Designing a minibinder against a bacterial nucleotidyltransferase domain

A phenylalanine just beyond the end of a helix was the most distinctive residue of this site, offering a flat, oily ring for a binder to cover. It belonged to the target, a bacterial nucleotidyltransferase domain-containing protein, and the binder was a 72-residue minibinder with three helices. All structures and binding effects described here were computed, not measured.

Target sequence: MHKEIFAKITNYFSLRQEVVAVYIFGSYAAGKERLLSDIDIALLIDPEKAGELNKLQTRYLVSLSKETRKDIDIVIMNTAGEELLKQIYENGNCILVNNADKLTVFNMVSFSKIADFAYYKNRMQAGVIRSIIGEPSIG

Starting binder sequence: SEERLSDEELLEILKEMFEANADEIEEYFRGGDEEGRELYRLWRELIDALKSDSSSEEINEAAERFMRGLLS

Predicted structure:
Amino acid sequence: MHKEIFAKITNYFSLRQEVVAVYIFGSYAAGKERLLSDIDIALLIDPEKAGELNKLQTRYLVSLSKETRKDIDIVIMNTAGEELLKQIYENGNCILVNNADKLTVFNMVSFSKIADFAYYKNRMQAGVIRSIIGEPSIG
Amino acid sequence: SEERLSDEELLEILKEMFEANADEIEEYFRGGDEEGRELYRLWRELIDALKSDSSSEEINEAAERFMRGLLS
Repeated sequence: MHKEIFAKITNYFSLRQEVVAVYIFGSYAAGKERLLSDIDIALLIDPEKAGELNKLQTRYLVSLSKETRKDIDIVIMNTAGEELLKQIYENGNCILVNNADKLTVFNMVSFSKIADFAYYKNRMQAGVIRSIIGEPSIG
Repeated sequence: SEERLSDEELLEILKEMFEANADEIEEYFRGGDEEGRELYRLWRELIDALKSDSSSEEINEAAERFMRGLLS
């Protein structure tokens, strides 16, 4: 259990008002880390409170590498592709929530895209209509 | 030109979208064996959280459980 390392990460980010939420994913979240494994961190950022993201990310990397004595890999969820978000949601653990409203909105939008509700709805609607009322009426 | 929606307004729209899909998605999951039953249970928990006076944290926790089940 990496309770002490995760506590250092949450303590660091809990003071950052631009940080909405923090996930640990990858090998550390799965308990499959090796001695040289990176700690994979995903951050949801509030763009209204963030300054220059590149400078922030560099500052985070330097500070957390020093405190944890581990290699740190940070991704910004706001611009992450769908496949990366799937990895974070499937295998990650949310260890800090600074703003639950913004996190929930972001996650629900992401989930609607990943689930492709329009695709499922079209296929299910056609199947349900056929099974309930027979051959599709034009109505 | 685009008007920015508040977090509350976005969440309300998302609740409506999920509720509009509920009956059709429920039918999709009902046909499965053990895996489909678990996804249906997780879906029901999410829908119940969206329809009730649940906190954003509770809604998010239910949504993450459902998504993790769907992706696995």

That phenylalanine, the target's Phe117, was initially covered by the binder's Phe18, Ile25 and Trp43. The binder's first helix also lay against target Val105, Met108 and Val109, while its third helix ran from target Ala100 and Asp101, past Phe111, to Lys86 and Glu90. Each round made one or two substitutions in the current lead, beginning with this design.

Round 1 made F18Y, and predicted affinity increased. In the binder's first helix, Phe18 had rested against target Met108 and Phe117. Tyrosine added a hydroxyl to the ring, but the binder shifted and Tyr18 held no consistent contact, so the contacts did not explain the gain. This design became the current lead.

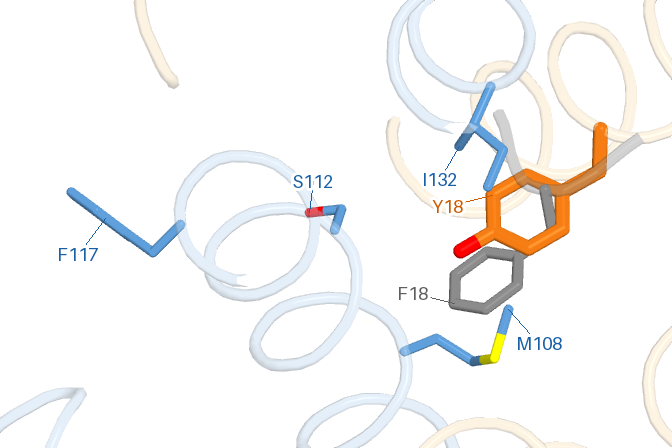
F18Y near target Met108, Ser112 and Phe117, with the old side chain in gray, the new one in orange and target residues in blue. Only one of the repeated predictions is pictured each time, with dashes for its possible hydrogen bonds; the text follows the consensus of the predictions, so the two can differ.

Round 2 tried W43L, and the modelled interface deteriorated sharply. Trp43, in the binder's second helix, had no stable hold on the target in the current lead, yet with leucine the binder could no longer be placed reliably. The large ring may have supported the binder's own fold. Trp43 was retained.

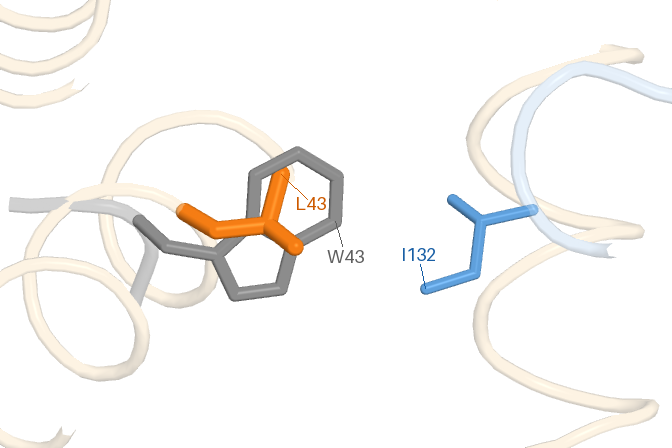
W43L, shown with target Ile132.

In round 3, S56K/M67Y was predicted to impair binding severely. Both positions lay in the binder's third helix. Ser56 had nestled against target Ala100 and Asp101, hydrogen bonding to Asp101 and, through a backbone bond, to Thr104, while Met67 touched target Tyr89 and Phe111. No dependable pose emerged. Either larger side chain could have crowded the interface, and both were discarded.

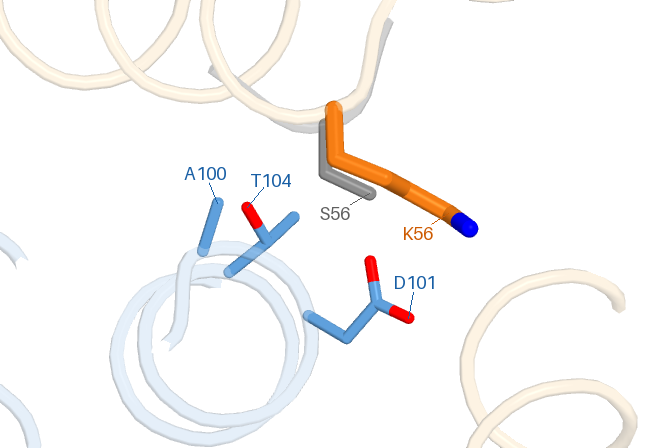
S56K beside target Ala100, Asp101 and Thr104.

With D7A in round 4, predicted affinity decreased greatly. Asp7, early in the binder's first helix, had leaned on target Val105, and the alanine variant found no convincing placement. That contact hardly explained so large a loss, though the charge may have mattered, since Asp7 had formed a salt bridge with target Lys102 in the starting design. The aspartate stayed.

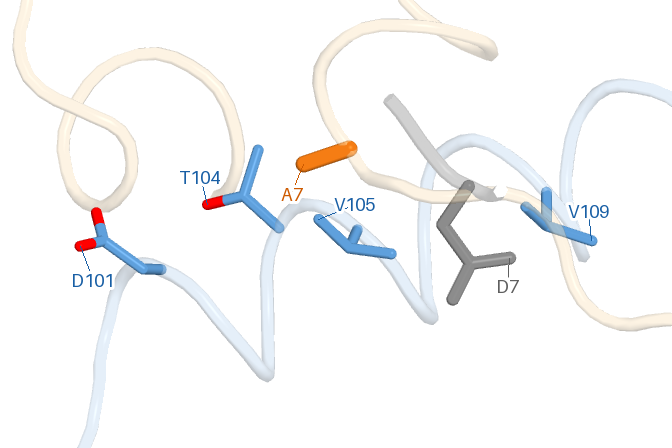
D7A laid onto the earlier design's pose, with target Asp101, Thr104, Val105 and Val109.

Round 5 combined S56A/L71F, which was far inferior by the score. Alanine removed the hydroxyl of the binder's Ser56, a hydrogen-bonding partner of target Asp101. At the far end of the same helix, Leu71 had lain against target Lys86, Tyr89 and Glu90. The variant's pose was too uncertain to interpret, and it was dropped. Both pairs that replaced Ser56 had fared badly, casting suspicion on that position without isolating it.

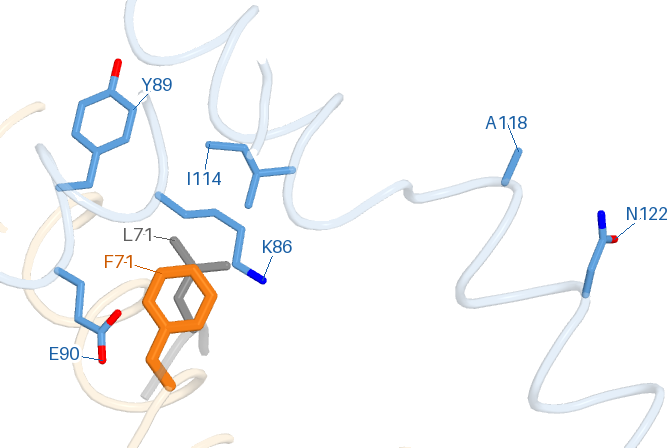
L71F near target Lys86, Tyr89, Glu90 and Ile114.

Round 6 made R68K, and the modelled interface improved. From the binder's third helix, Arg68 had hydrogen bonded to the backbone of target Tyr89 and Gly92, and lysine did the same from a shifted pose. A positive group suits the carbonyl oxygens exposed where a helix ends, but the unchanged partners did not reveal why lysine did better. Lys68 was carried forward.

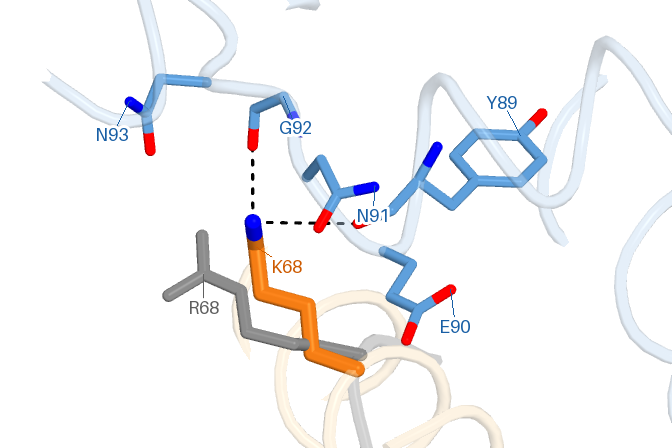
R68K near target Tyr89, Glu90 and Gly92, with the old binder laid onto the new pose.

In round 7, L70Y left predicted affinity about the same. Near the end of the binder's third helix, leucine and tyrosine each touched target Ala115. The larger ring was accommodated but found no new partner, and the current lead stood.

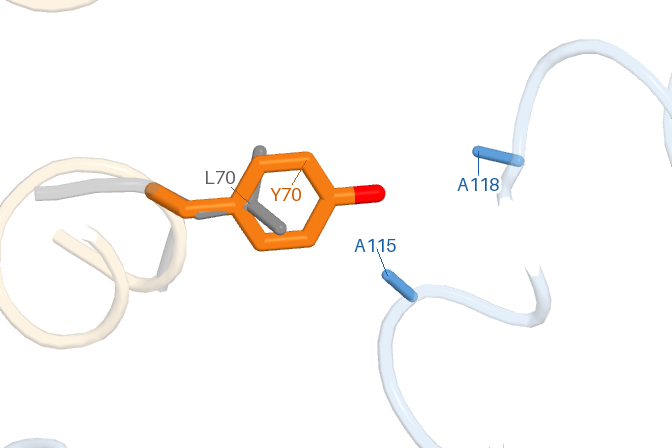
L70Y beside target Ala115 and Ala118.

Round 8 introduced Y18W, which was predicted to impair binding greatly. In the current lead, the binder's Tyr18 now lay against target Met108 and hydrogen bonded to its backbone. Tryptophan touched Met108 and Phe117 and bonded to Ser112 instead, and the binder moved. The bulkier ring may have fitted only at the expense of the overall pose and the backbone bond. Tyr18 was kept.

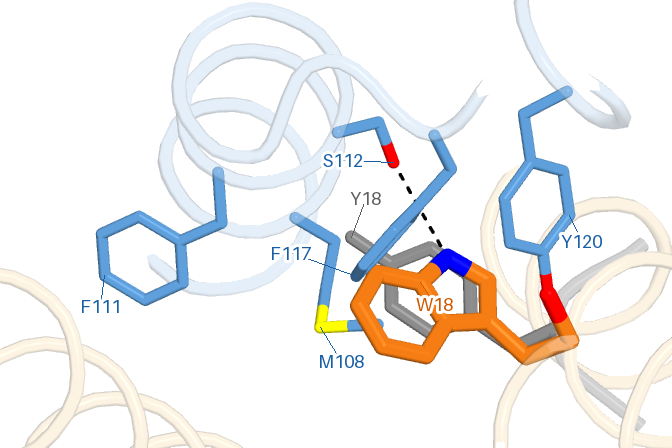
Y18W among target Met108, Phe111, Ser112 and Phe117.

For I25M/L70Y in round 9, predicted affinity increased. Met25, in the binder's first helix, kept isoleucine's contact with target Phe117, while Tyr70 reached target Ile114 as well as Ala115. The binder's Arg4 also settled against target Glu48. Because L70Y alone had been neutral, the gain probably came from the flexible methionine or from the combination. Both entered the current lead.

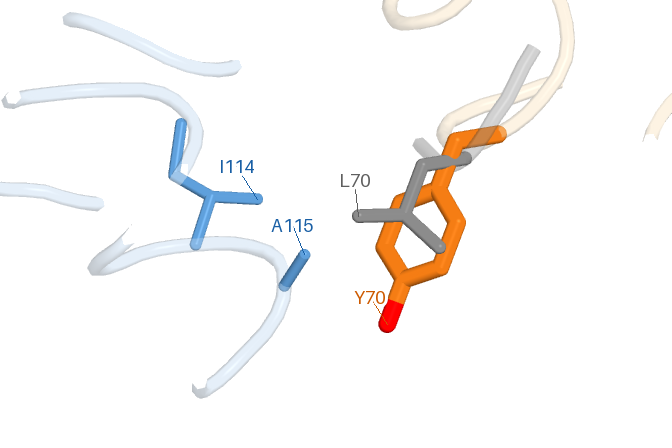
L70Y against target Ile114 and Ala115.

Round 10 paired L14F/M67L, and the result was far inferior by the score. Leu14, in the binder's first helix, had fitted among target Val105, Met108 and Val109, whereas phenylalanine lost Val105. Leu67 kept methionine's partners, target Tyr89, Phe111 and Ile114. The pose shifted, and the binder's Asp7 left target Asp101 and Lys102 for Val105. A rigid ring may have suited this aliphatic patch poorly, although M67L could have shared the blame. Neither was adopted.

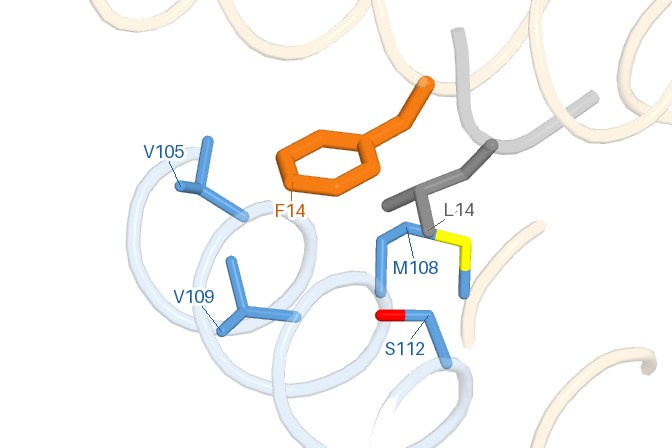
L14F facing target Val105, Met108 and Val109.

Round 11 brought E57A/L71F, which was predicted to improve binding. Position 57, in the binder's third helix, only grazed target Ala100 and Thr104 with either side chain. Phe71 kept leucine's contacts with target Lys86 and Tyr89 and exchanged Glu90 for Phe111 and Ile114, a more fitting setting for a nonpolar ring. Phe111 also gained the binder's Tyr18, Met25 and Phe66 as neighbours, while losing Ala63 and Glu64. Both substitutions were kept, though their shares of the gain were unknown. The result suggested that S56A had been the liability in round 5, albeit in a different background.

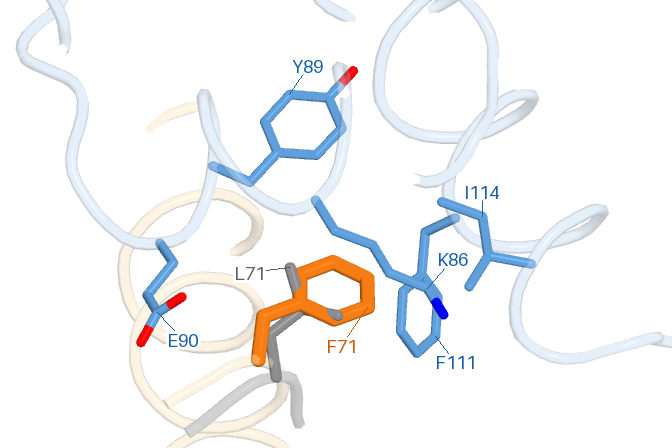
L71F among target Lys86, Tyr89, Phe111 and Ile114.

After I13Q/F71H in round 12, the modelled interface deteriorated badly. Ile13, in the binder's first helix, had touched target Met124, and glutamine made no lasting contact. His71 lay against target Glu90 and hydrogen bonded to it, abandoning Lys86, Tyr89, Phe111 and Ile114. Each substitution put a polar group in place of a nonpolar one, and the new bond apparently could not repay the lost packing. The pair was set aside.

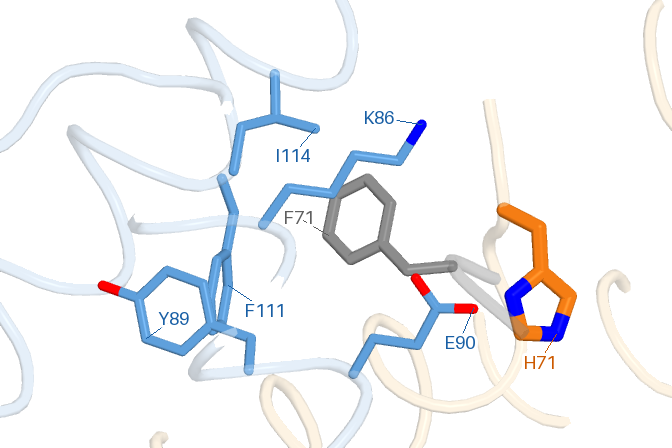
F71H with target Lys86, Tyr89, Glu90, Phe111 and Ile114.

Round 13 tested M17V, and the design was roughly equal by the score. Met17, in the binder's first helix, had touched target Ser112, Phe117 and Tyr119. The shorter valine reached only the aromatic residues, suggesting that the Ser112 contact contributed little. Methionine remained.

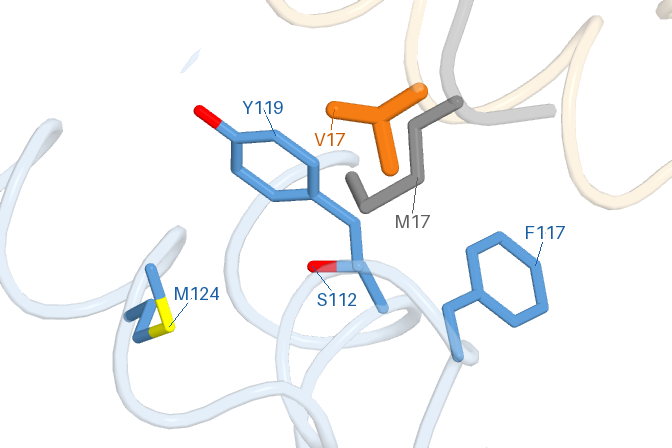
M17V near target Ser112, Phe117 and Tyr119.

In round 14, F29L/A63L increased predicted affinity. Position 29, in the binder's first helix, had no regular target partner before or after. In the third helix, Ala63 had also lacked one, but leucine extended to target Asn107, Met108 and Phe111. Filling this largely nonpolar space was the likelier source of the gain, although F29L could have acted through the binder's fold. The binder's Ser72 also picked up target Glu90, and the variant became the current lead.

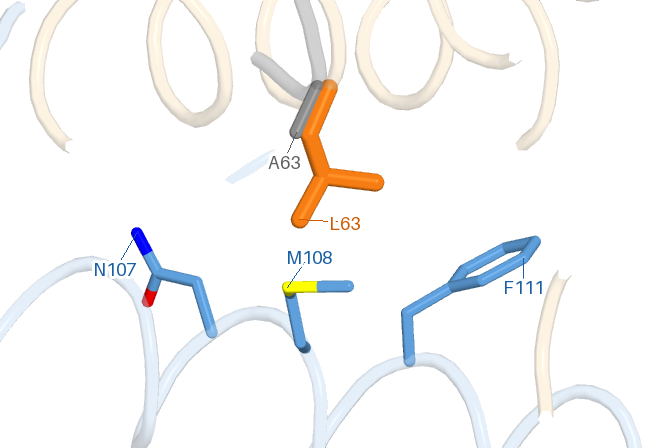
A63L facing target Asn107, Met108 and Phe111.

Round 15 made L10M/S72R, with little change in the modelled interface. Met10, in the binder's first helix, kept leucine's contact with target Val105 and added Ile132. At the binder's tail, Ser72 had rested on target Glu90, which arginine merely brushed despite its complementary charge. Both changes may have been minor, or they may have cancelled, and neither was carried forward.

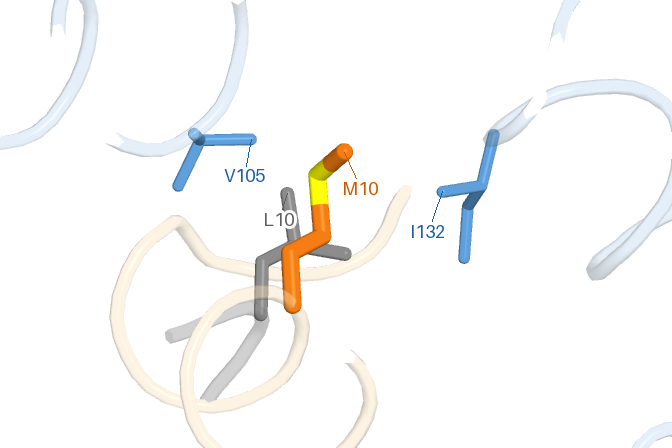
L10M with target Val105 and Ile132.

With F71M in round 16, predicted affinity was essentially unchanged. The binder's Met71 covered target Lys86, Tyr89, Phe111 and Ile114, as phenylalanine had, and took up Glu90 while Ser72 let go of it. A nonpolar side chain of sufficient reach therefore seemed to matter more here than an aromatic ring. Phe71 stayed.

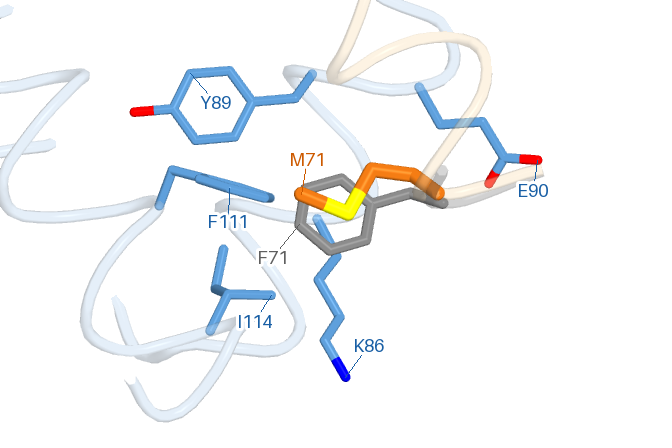
F71M among target Lys86, Tyr89, Glu90, Phe111 and Ile114.

Round 17 tried Y18L/K68M, which was predicted to impair binding heavily. The binder's Leu18 still touched target Met108, Phe111 and Phe117 but could not make tyrosine's hydrogen bond to the Met108 backbone. Met68 likewise lost lysine's bond to the backbone of target Glu90 and only skimmed Tyr89 and Glu90. The binder's Asn21 also lost its bond to the backbone of target Ala118. These polar links probably helped position the binder, though the two substitutions could not be judged separately. Neither was kept.

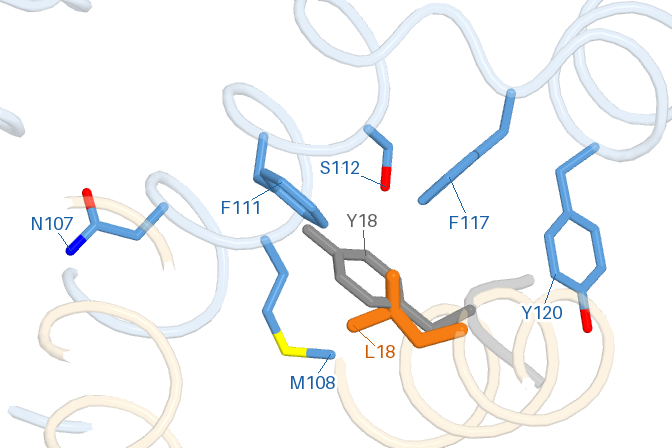
Y18L among target Met108, Phe111, Ser112 and Phe117.

The best design overall came from round 14 and carried F18Y/I25M/F29L/E57A/A63L/R68K/L70Y/L71F. It was far superior to the start by the score, and its interface was predicted with confidence.

Final binder sequence: SEERLSDEELLEILKEMYEANADEMEEYLRGGDEEGRELYRLWRELIDALKSDSSSAEINEALERFMKGYFS

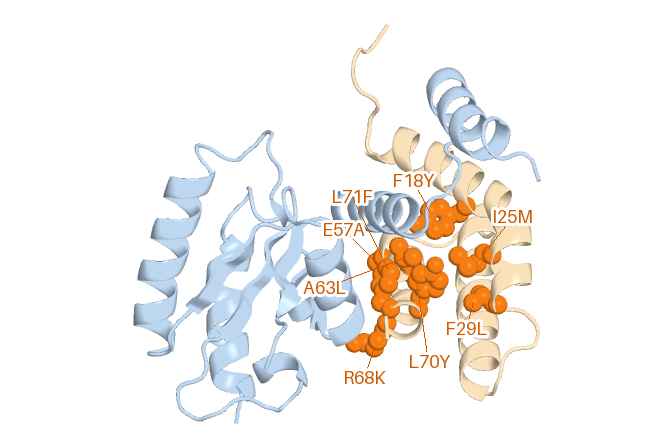
The final complex, with the target in pale blue, the binder in pale orange and side chains that differ from the start as orange spheres.

For this target, the predictions favored broad nonpolar cover over Met108, Phe111, Ile114 and Phe117. The binder supplied it with tyrosine at 18, methionine at 25 and 67, leucine at 63, and phenylalanine or methionine at 71, with leucine at 14 meeting the target's Val105 and Val109. Polar anchors accompanied that cover: the binder's Tyr18 and Lys68 bonded to the target backbone, Ser56 bonded to target Asp101, and Asp7 paired with target Lys102. Binder positions 17 and 70 each tolerated a change of size.

The predictions argued most directly against tryptophan at binder position 18, leucine in place of Trp43 and alanine in place of Asp7. On the less certain evidence of paired substitutions, they also disfavored replacing Ser56, enlarging Leu14, putting polar side chains at 13 and 71, and removing the hydrogen-bonding groups at 18 and 68.